# Reading an interface: a two-helix minibinder on cytochrome c

Target, cytochrome c from Myxococcia: MSLGLWLFTIGYSGYYFIFGTTTKNTVDKRVAVVLSSSDREFILDEMRGLLKGLRDIMEGLSKDNMKDISKALSNMGMKAAAHESHTLHRRLPIGFKMMGMGLRKKMDKLSTQLSQKKINRKQLLTELTTSMNTCVSCHSTYKIVTTYNSDKNPQRTKK

Starting binder, 71 residues: QSEADLIDELYEAYRKMYKAFDAMADDDDDDDDDDDAAAEEFERELRKVIKAFNKLLAFLDFDDDDDDDDD

Predicted complex (target, then binder):
């Protein structure tokens, strides 16, 4: 077994020990958020909107078009969440809501700052990359379940 | 054009993440095993997108700090 492979394996194992194993021991399992099938689909559609916003930002970066980036950020802001039902808001844990609202408010702030030329492209990317840690935090903390729901998800027939 | 290459890598990481998201959303069964596996795949692909963003940031920081050192 070559020494180079051993050093790489040790480094990779150290990474897993710090982030993977310790994190799993601290959080035995994700917090299950019980939603109706329709509320789950609404959350998924919101996530698709955020992903579309990310794609639009990447296209704006490629074309060096700050106007398009500012618009994409605005579309990821609080306006996009305006149609959330009252019932959905009550079912979501406060930590889930704080991360989601915090992200969307940050997107609105970045959109305004960019349109006012108060930040440049590098500052925007720094703030955006930091904000994406919120995406990881939420997905590491929460999972959405519908097995509790009387809707009866046709799981085995999904394509 | 190293920046353009990094933006292309970012876009490809995004496409894989979107596919993983669609798979997770489409394959949401009552079965916990399938649900956990799809969620782990999406999180893994999401982390790859963050890595791609960090690579672009490192390039821009190096370029801003560098006055003509060729890499």
């Amino acid at each position: 077994m070559s020494l180079g492979l051993w050093l790489f394996t040790i480094g990779y194992s150290g990474y897993y020990f710090i982030f993977g194993t310790t994190t799993k021991n601290t959080v035995d399992k994700r917090v299950a958020v019980v939603l109706s099938s329709s509320d789950r689909e609404f959350i998924l559609d919101e996530m698709r909107g955020l992903l579309k916003g990310l794609r639009d930002i990447m296209e704006g970066l490629s074309k060096d078009n700050m106007k398009d980036i500012s618009k994409a950020l605005s579309n990821m802001g609080m306006k996009a969440a305006a149609h959330e039902s009252h019932t959905l808001h009550r079912r979501l844990p406060i930590g889930f809501k704080m991360m989601g609202m915090g992200l969307r408010k940050k997107m609105d702030k970045l959109s305004t700052q960019l349109s006012q030329k108060k930040i440049n492209r590098k500052q925007l990317l720094t703030e955006l990359t930091t904000s994406m840690n919120t995406c990881v935090s939420c997905h590491s903390t929460y999972k959405i379940v519908t097995t509790y729901n009387s809707d009866k998800n046709p799981q085995r027939t999904k394509k | 054009q190293s920046e353009a290459d990094l933006i292309d890598e970012l876009y490809e990481a995004y496409r894989k993440m979107y596919k993983a998201f669609d798979a997770m959303a489409d394959d949401d069964d009552d079965d916990d095993d399938d649900d956990d596996a799809a969620a782990e795949e999406f999180e893994r692909e999401l982390r790859k997108v963050i890595k791609a963003f960090n690579k672009l940031l490192a390039f821009l920081d190096f370029d801003d700090d560098d006055d003509d050192d060729d890499d």

Cytochromes c are heme proteins that carry electrons. The site here is mostly helical. The binder's helix 1 runs along target residues L44 to S62, where leucines and M58 sit among arginines. Its helix 2 covers R121 to S140, a stretch with L125, T129, M132 and V136. An acidic loop joins the two helices near the target's R30 and R40.

Every structure and every outcome below is computed; nothing has been measured at the bench. Each mutant is compared with the reference, meaning the best design so far, and replaces it only if it is predicted to bind better.

## 1. D28S + E43Q

In the reference, the binder's loop residue D28 forms a salt bridge with the target's R40. On helix 2, E43 forms a salt bridge with R30 and hydrogen-bonds to S140. Both swaps remove a negative charge. Does the mutant retain, exceed or fall short of the reference's predicted binding?

Result: It falls far short, by prediction, and the reference stays. The model finds no reliable placement for either new side chain. A likely reason is charge: neutral serine and glutamine cannot form salt bridges with arginines.

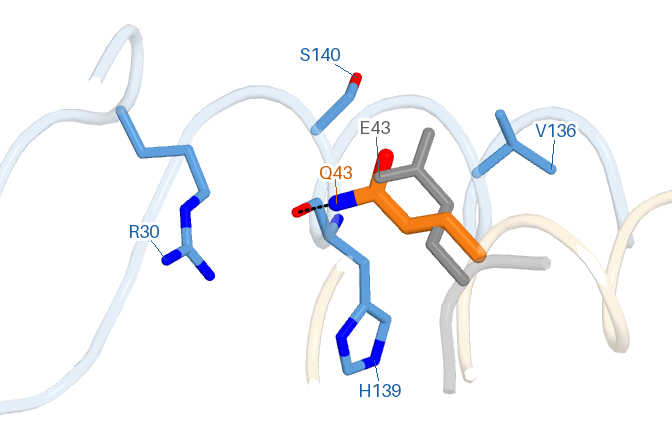
Close-up of E43Q, with the old side chain gray, the new one orange, and target residues R30, V136, H139 and S140 blue. Only one of the repeated predictions is pictured each time, with dashes for its possible hydrogen bonds; the text goes by what most predictions agree on, which may be fewer bonds.

## 2. L57Y + L60I

Late in helix 2, L57 packs against the target's L125, T126 and T129, while L60 only grazes R121, K122 and L125. Is the mutant a stronger predicted binder than the reference?

Result: No, it is predicted to be weaker, and the reference stays. Y57 still packs on L125 and T126 but trades T129 for K122, and I60 grazes the same residues as before. Elsewhere, D22 loses its salt bridge with R48. Tyrosine's bulk and polar hydroxyl may suit this spot less well than leucine.

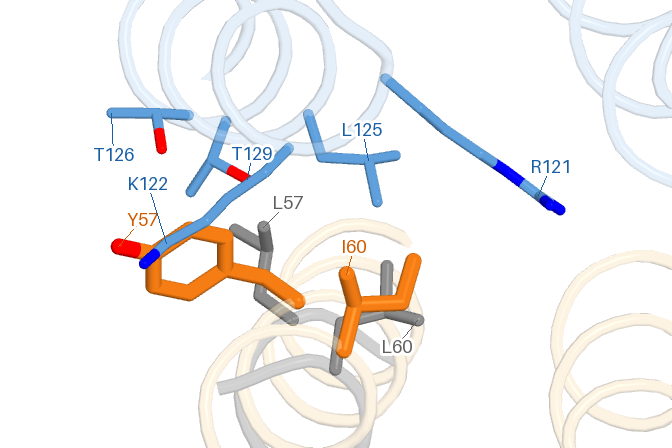
Close-up of L57Y and L60I beside target residues R121, K122, L125, T126 and T129.

## 3. E3K + D26Q + V49D

Near the start of helix 1, E3 makes a salt bridge with the target's R121. D26, at the other end of that helix, has no steady partner. V49 on helix 2 packs on M132. Before this mutant goes on the order sheet, does it hurt predicted binding?

Result: Yes, predicted binding suffers, and the reference stays. K3 now sits near R121 with the same charge, D49 hardly meets M132, and Q26 still has no steady partner. Charge probably explains much of this: positive faces positive at one end, and an acid replaces a greasy contact at the other.

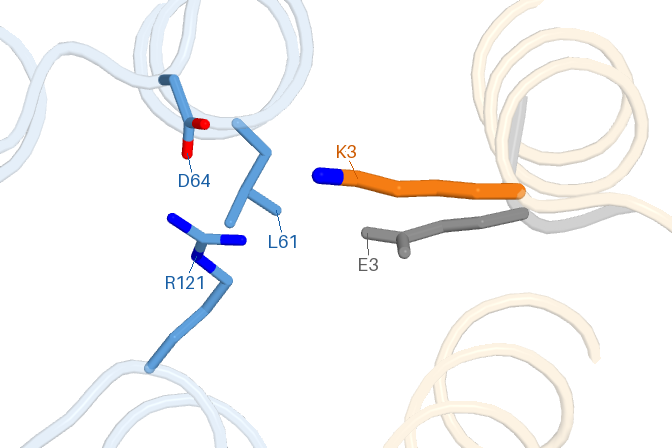
Close-up of E3K beside target residues L61, D64 and R121.

## 4. F42Y + F53Y

Two helix 2 phenylalanines each gain a hydroxyl. F42 packs on the target's H139, and F53 nestles among M58, L125, T129 and M132. Does the mutant retain, exceed or fall short of the reference's predicted binding?

Result: It falls far short in the prediction, and the reference stays. Neither tyrosine gets a dependable position, so there are no new contacts to read. One inference is that a polar hydroxyl is unwelcome in surroundings as greasy as those of F53.

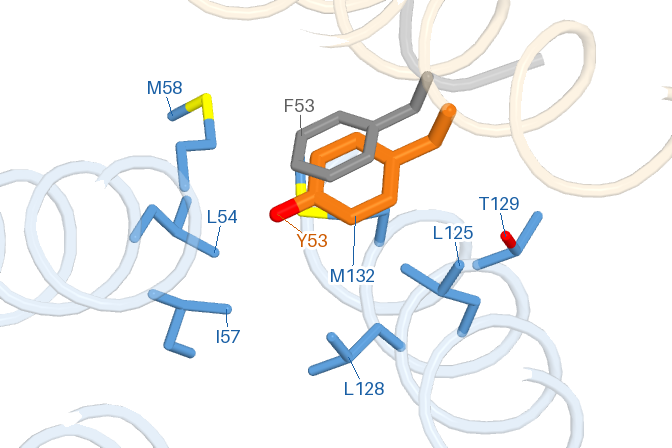
Close-up of F53Y beside target residues L54, I57, M58, L125, L128, T129 and M132.

## 5. E3K + L46Q + F53V

E3K returns with new company. E3 still pairs with the target's R121, L46 packs on C135 and V136, and F53 fills the space by M58, L125, T129 and M132. Is the mutant a stronger predicted binder?

Result: No, it is predicted to be much weaker, and the reference stays. The model cannot settle any of the three new side chains. The swaps plausibly cost a charge pair, a greasy contact and aromatic bulk, but their shares cannot be separated.

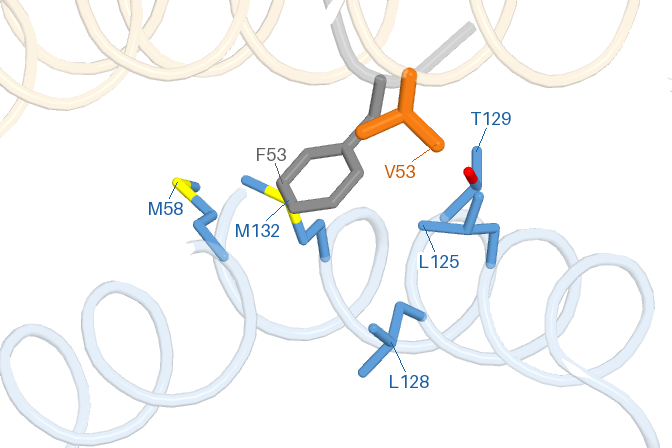
Close-up of F53V beside target residues M58, L125, L128, T129 and M132.

## 6. A25V + I50V

These swaps look mild. A25, near the end of helix 1, packs on the target's L44, and its backbone hydrogen-bonds to R40. I50 on helix 2 packs on M132. Does the mutant hurt predicted binding?

Result: Yes, and severely, according to the model; the reference stays. Neither valine has a trustworthy position, so the contacts do not explain why such small changes cost so much.

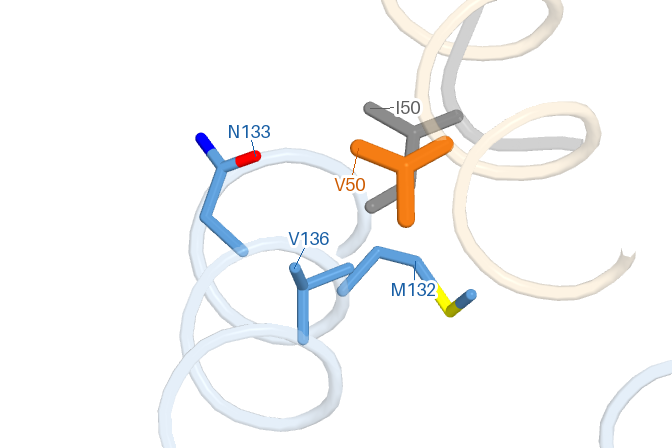
Close-up of I50V beside target residues M132, N133 and V136.

## 7. D30H + A39N

Loop residue D30 has no steady partner on the target. A39, early in helix 2, only brushes R30. Does the mutant retain, exceed or fall short of the reference's predicted binding?

Result: It exceeds it, by prediction, and becomes the new reference. N39 packs on R30, and its side chain hydrogen-bonds to H139 and to that residue's backbone. H30 packs on R40, although A25's backbone loses its hydrogen bond there. Asparagine probably helps by offering polar groups that alanine lacks, but D30H may share the credit.

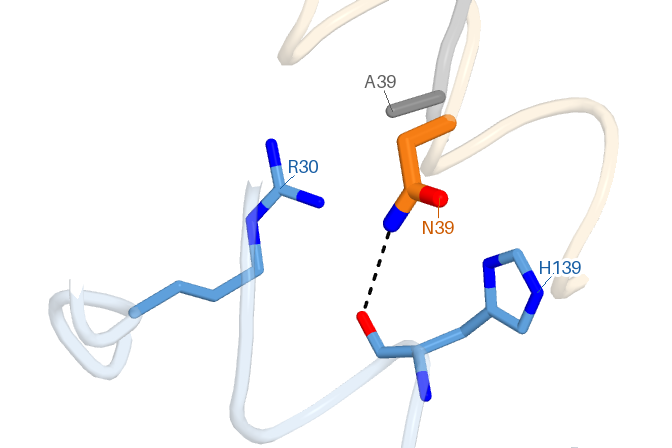
Close-up of A39N beside target residues R30 and H139.

## 8. E3A + I7L + E43M

In the new reference, E3 keeps its salt bridge with the target's R121, I7 packs on L61 and S62, and E43 hydrogen-bonds to S140. Is the mutant a stronger predicted binder?

Result: No, it is predicted to be far weaker, and the reference stays. None of the new side chains can be placed with confidence. Losing two acids that have polar partners is a plausible cause, since neither alanine nor methionine can replace those interactions.

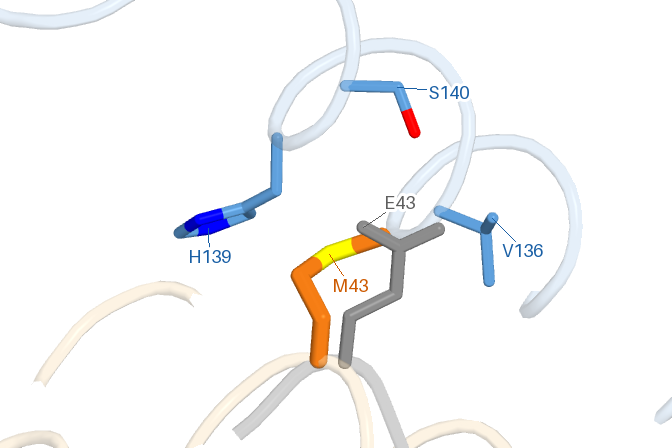
Close-up of E43M beside target residues V136, H139 and S140.

## 9. I7S + A25P

I7 again packs on the target's L61 and S62, and A25 on L44. Both sit in helix 1. Does this mutant hurt predicted binding?

Result: Yes, the predicted loss is large, and the reference stays. The model offers no firm position for S7 or P25. Proline tends to disrupt helices, which may matter here, though I7S also removes a greasy side chain.

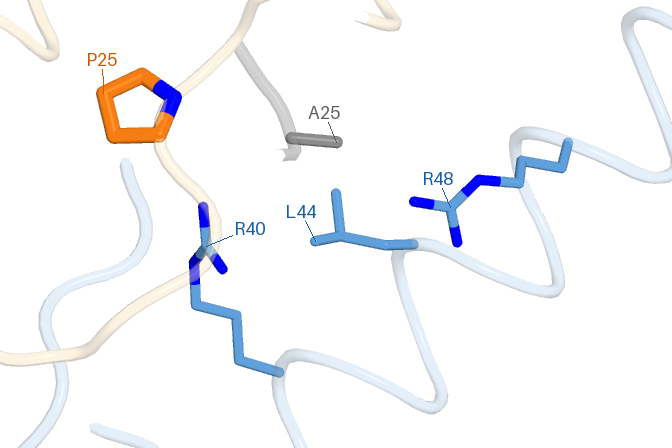
Close-up of A25P, laid onto the earlier design's pose, beside target residues R40, L44 and R48.

## 10. I50G + L60D

On helix 2, I50 packs on the target's M132 and L60 packs on K122. Does the mutant retain, exceed or fall short of the reference's predicted binding?

Result: It falls short, the model predicts, and the reference stays. G50 scarcely reaches M132, while D60 packs on L125 instead of K122. N39 gains a hydrogen bond to R30, evidently not enough to compensate. Glycine has no side chain with which to cover M132, a likely part of the loss.

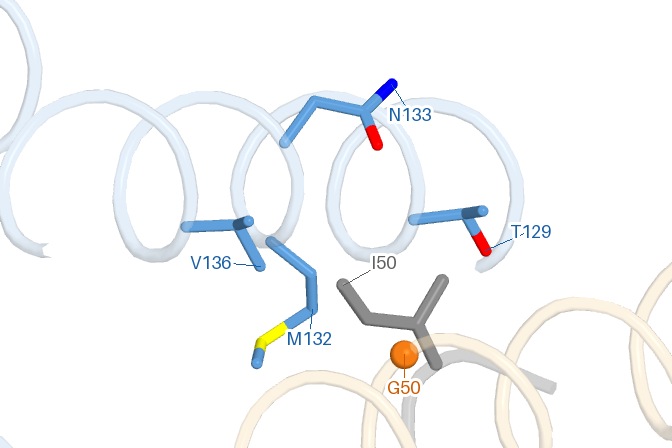
Close-up of I50G beside target residues T129, M132, N133 and V136.

## 11. L10I + M24R

L10 on helix 1 packs on the target's M58. M24, further along, lightly touches R40 and H139. Is the mutant a stronger predicted binder?

Result: No, it is predicted to be far weaker, and the reference stays. Neither residue ends up in a position worth trusting. A positive R24 near the target's R40 could be repelled, but L10I may contribute too.

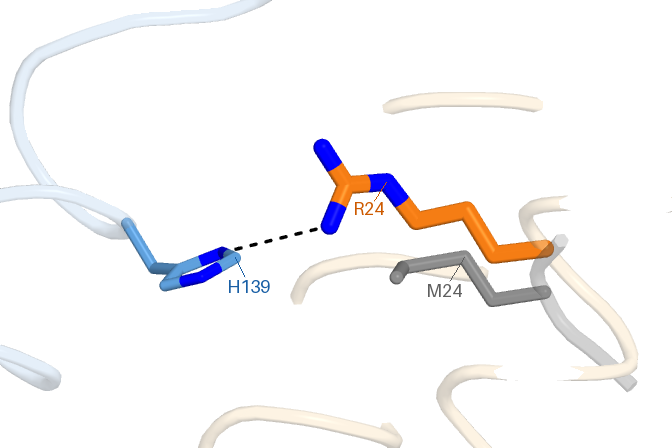
Close-up of M24R beside target residue H139.

## 12. M17I + A25R

M17 packs on the target's L51, and small A25 packs on L44. Does swapping both hurt predicted binding?

Result: Yes, heavily, in the model's estimate, and the reference stays. No reliable contacts emerge for I17 or R25. Arginine is large and positive, and this neighborhood already holds the target's R40 and R48, so crowding or repulsion is a fair guess.

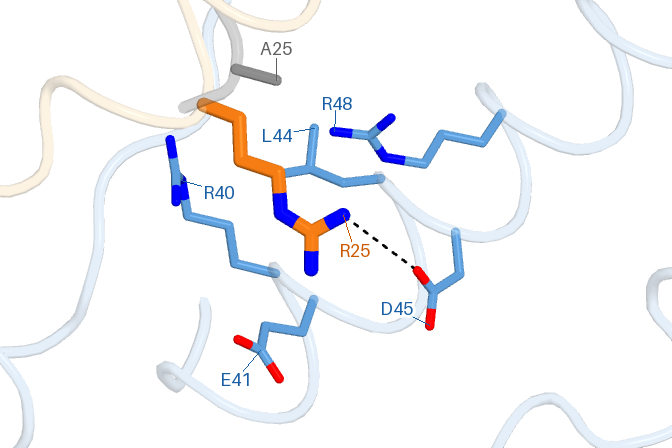
Close-up of A25R beside target residues R40, E41, L44, D45 and R48.

## 13. E3Y + F21D

E3 holds its salt bridge with the target's R121. F21 packs across L44, M47, R48 and L51, a broad contact for one side chain. Does the mutant retain, exceed or fall short of the reference's predicted binding?

Result: It falls far short, by prediction, and the reference stays. The new side chains have no confident positions. Aspartate is small and charged, so it probably cannot replace the greasy surface of phenylalanine.

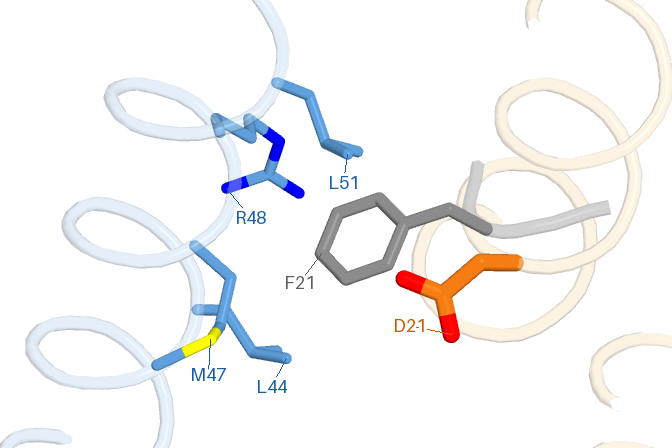
Close-up of F21D, laid onto the earlier design's pose, beside target residues L44, M47, R48 and L51.

## 14. Y11F + D27Y

Y11 on helix 1 packs on the target's R55. D27, in the loop, only skims R40. Is the mutant a stronger predicted binder?

Result: Yes, it is predicted to be stronger, and it becomes the new reference. F11 keeps R55 and adds M58 and E59, while Y27 skims R40 much as D27 did. Two helix 2 contacts disappear: L57 with L125, and L60 with K122. Losing the hydroxyl may let residue 11 sit better against greasy M58, though D27Y's share is unknown.

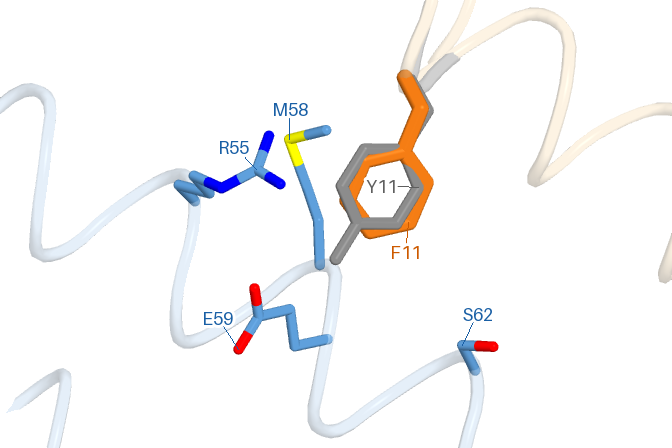
Close-up of Y11F beside target residues R55, M58, E59 and S62.

## 15. F21L + D64F

F21 still spans the target's L44, M47, R48 and L51. D64, late in helix 2, lightly touches K122. Does the mutant hurt predicted binding?

Result: Yes, the predicted damage is large, and the reference stays. L21 keeps M47, R48 and L51 but loses L44, and A25 loses L44 as well. Y14 gives up its hydrogen bond to the backbone of L51. F64 touches K122 no more than D64 did. Leucine is smaller than phenylalanine and probably covers too little here.

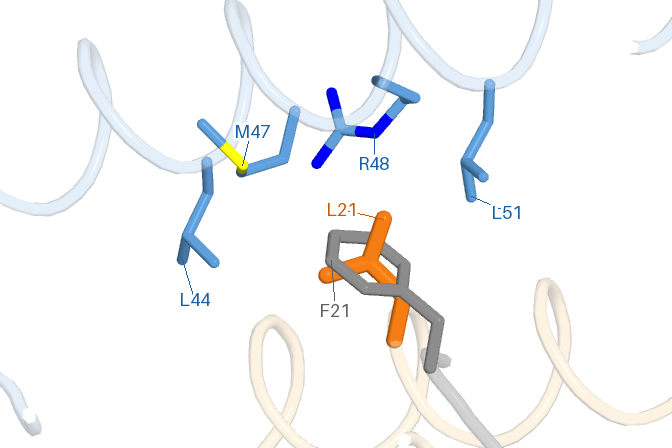
Close-up of F21L beside target residues L44, M47, R48 and L51.

## 16. I7Y + N39D

I7 packs on the target's S62. N39 packs on R30 and hydrogen-bonds to R30, to H139 and to the backbone of H139. Does the mutant retain, exceed or fall short of the reference's predicted binding?

Result: It falls short, by prediction, and the reference stays. Y7 actually gains contacts, packing on L61 and S62 and hydrogen-bonding to L61's backbone. D39 forms a salt bridge with R30 but loses its hydrogen bonds to H139, and D36 drops its own salt bridge with R30. The new charge pair apparently does not repay what is lost.

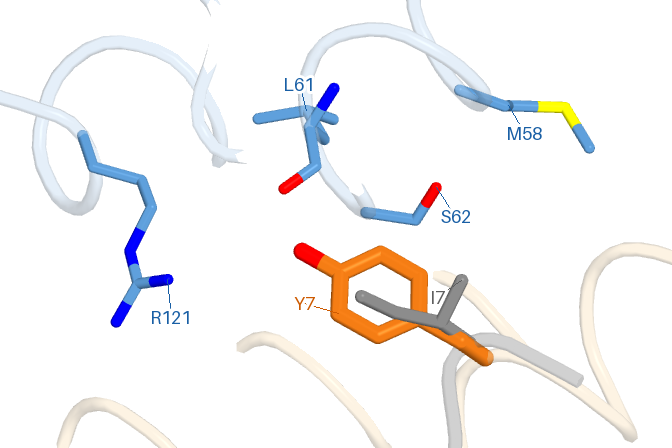
Close-up of I7Y beside target residues M58, L61, S62 and R121.

## 17. Y14M + I50T

Y14 on helix 1 packs on the target's L51, L54, R55 and M58, and its side chain hydrogen-bonds to the backbone of L51. I50 packs on M132. Is the mutant a stronger predicted binder?

Result: No, it is predicted to be much weaker, and the reference stays. Neither new residue is placed dependably. Methionine is greasy but has no hydroxyl, so the hydrogen bond to L51 is a likely casualty.

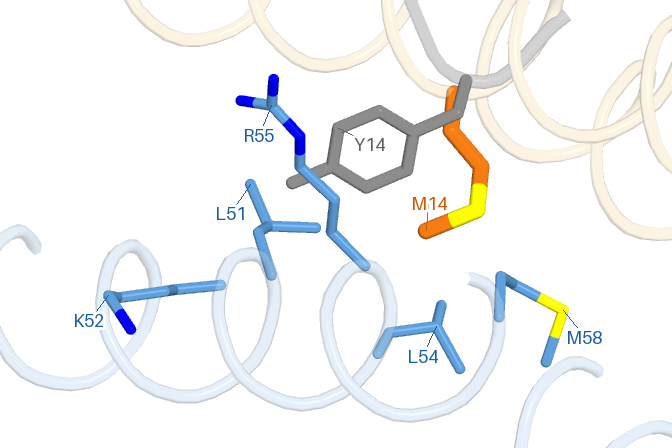
Close-up of Y14M beside target residues L51, K52, L54, R55 and M58.

## 18. M24L + D36L + L57I

M24 packs on the target's H139. D36, early in helix 2, makes salt bridges with R30 and K143 but also sits near the target's D28, a like charge. L57 packs on K122 and T126. Does the mutant hurt predicted binding?

Result: No, it is predicted to help, and it becomes the new reference. L36 packs on D28, I57 packs on L125, and L24 only grazes R40 and H139. The binder's D32 picks up a salt bridge with K143, and L60 packs on K122. Removing D36's charge may ease repulsion from D28, but the three swaps cannot be told apart.

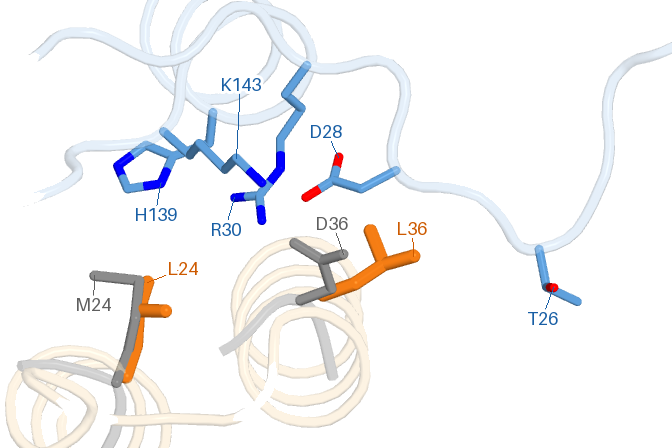
Close-up of D36L and M24L beside target residues T26, D28, R30, H139 and K143.

## The final design

The last reference is the overall best, predicted to bind far better than the starting design. It carries Y11F, M24L, D27Y, D30H, D36L, A39N and L57I.

Final binder: QSEADLIDELFEAYRKMYKAFDALADYDDHDDDDDLAANEEFERELRKVIKAFNKLIAFLDFDDDDDDDDD

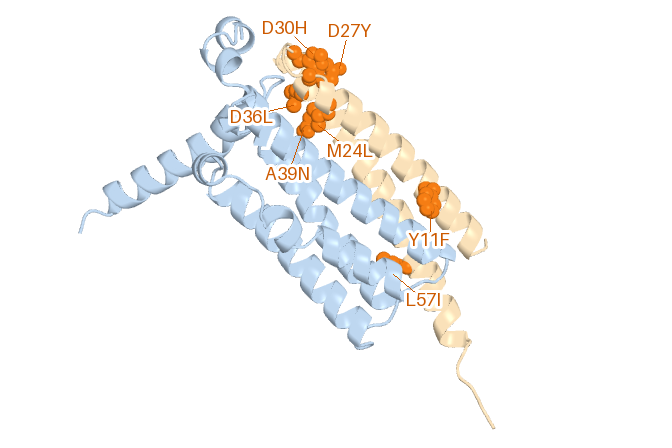
The whole final complex, with the target pale blue, the binder pale orange, and side chains that differ from the start shown as orange spheres.

## What this target wants from a binder

No swap was tried alone, so these lessons are what the predictions favor, not proven single effects.

Along helix 1, the predictions favor a greasy, aromatic face. F21 covers L44, M47, R48 and L51, and both aspartate and leucine there came with large losses. Y14 combines packing with a hydrogen bond to L51's backbone. Phenylalanine at 11 arrived with a gain. Position 25 looks best left as alanine, since valine, proline and arginine all appeared in much weaker mutants.

Along helix 2, F53 should stay phenylalanine against M58, L125, T129 and M132; tyrosine and valine both came with large losses. I50 belongs over M132, as valine, threonine and glycine all accompanied losses. Position 57 seems to want a branched greasy residue, with isoleucine in a winning mutant and tyrosine in a losing one.

Charge needs matching residue by residue. An acid at 3 suits R121, and E43 suits S140; every replacement tried at either position came with a loss. At 39, asparagine fits R30 and H139 better than aspartate seems to. Avoid adding positive charge near R40 or R121, placing acids against M132, and assuming that more acid always helps: near the target's D28, a greasy leucine at 36 was part of a gain.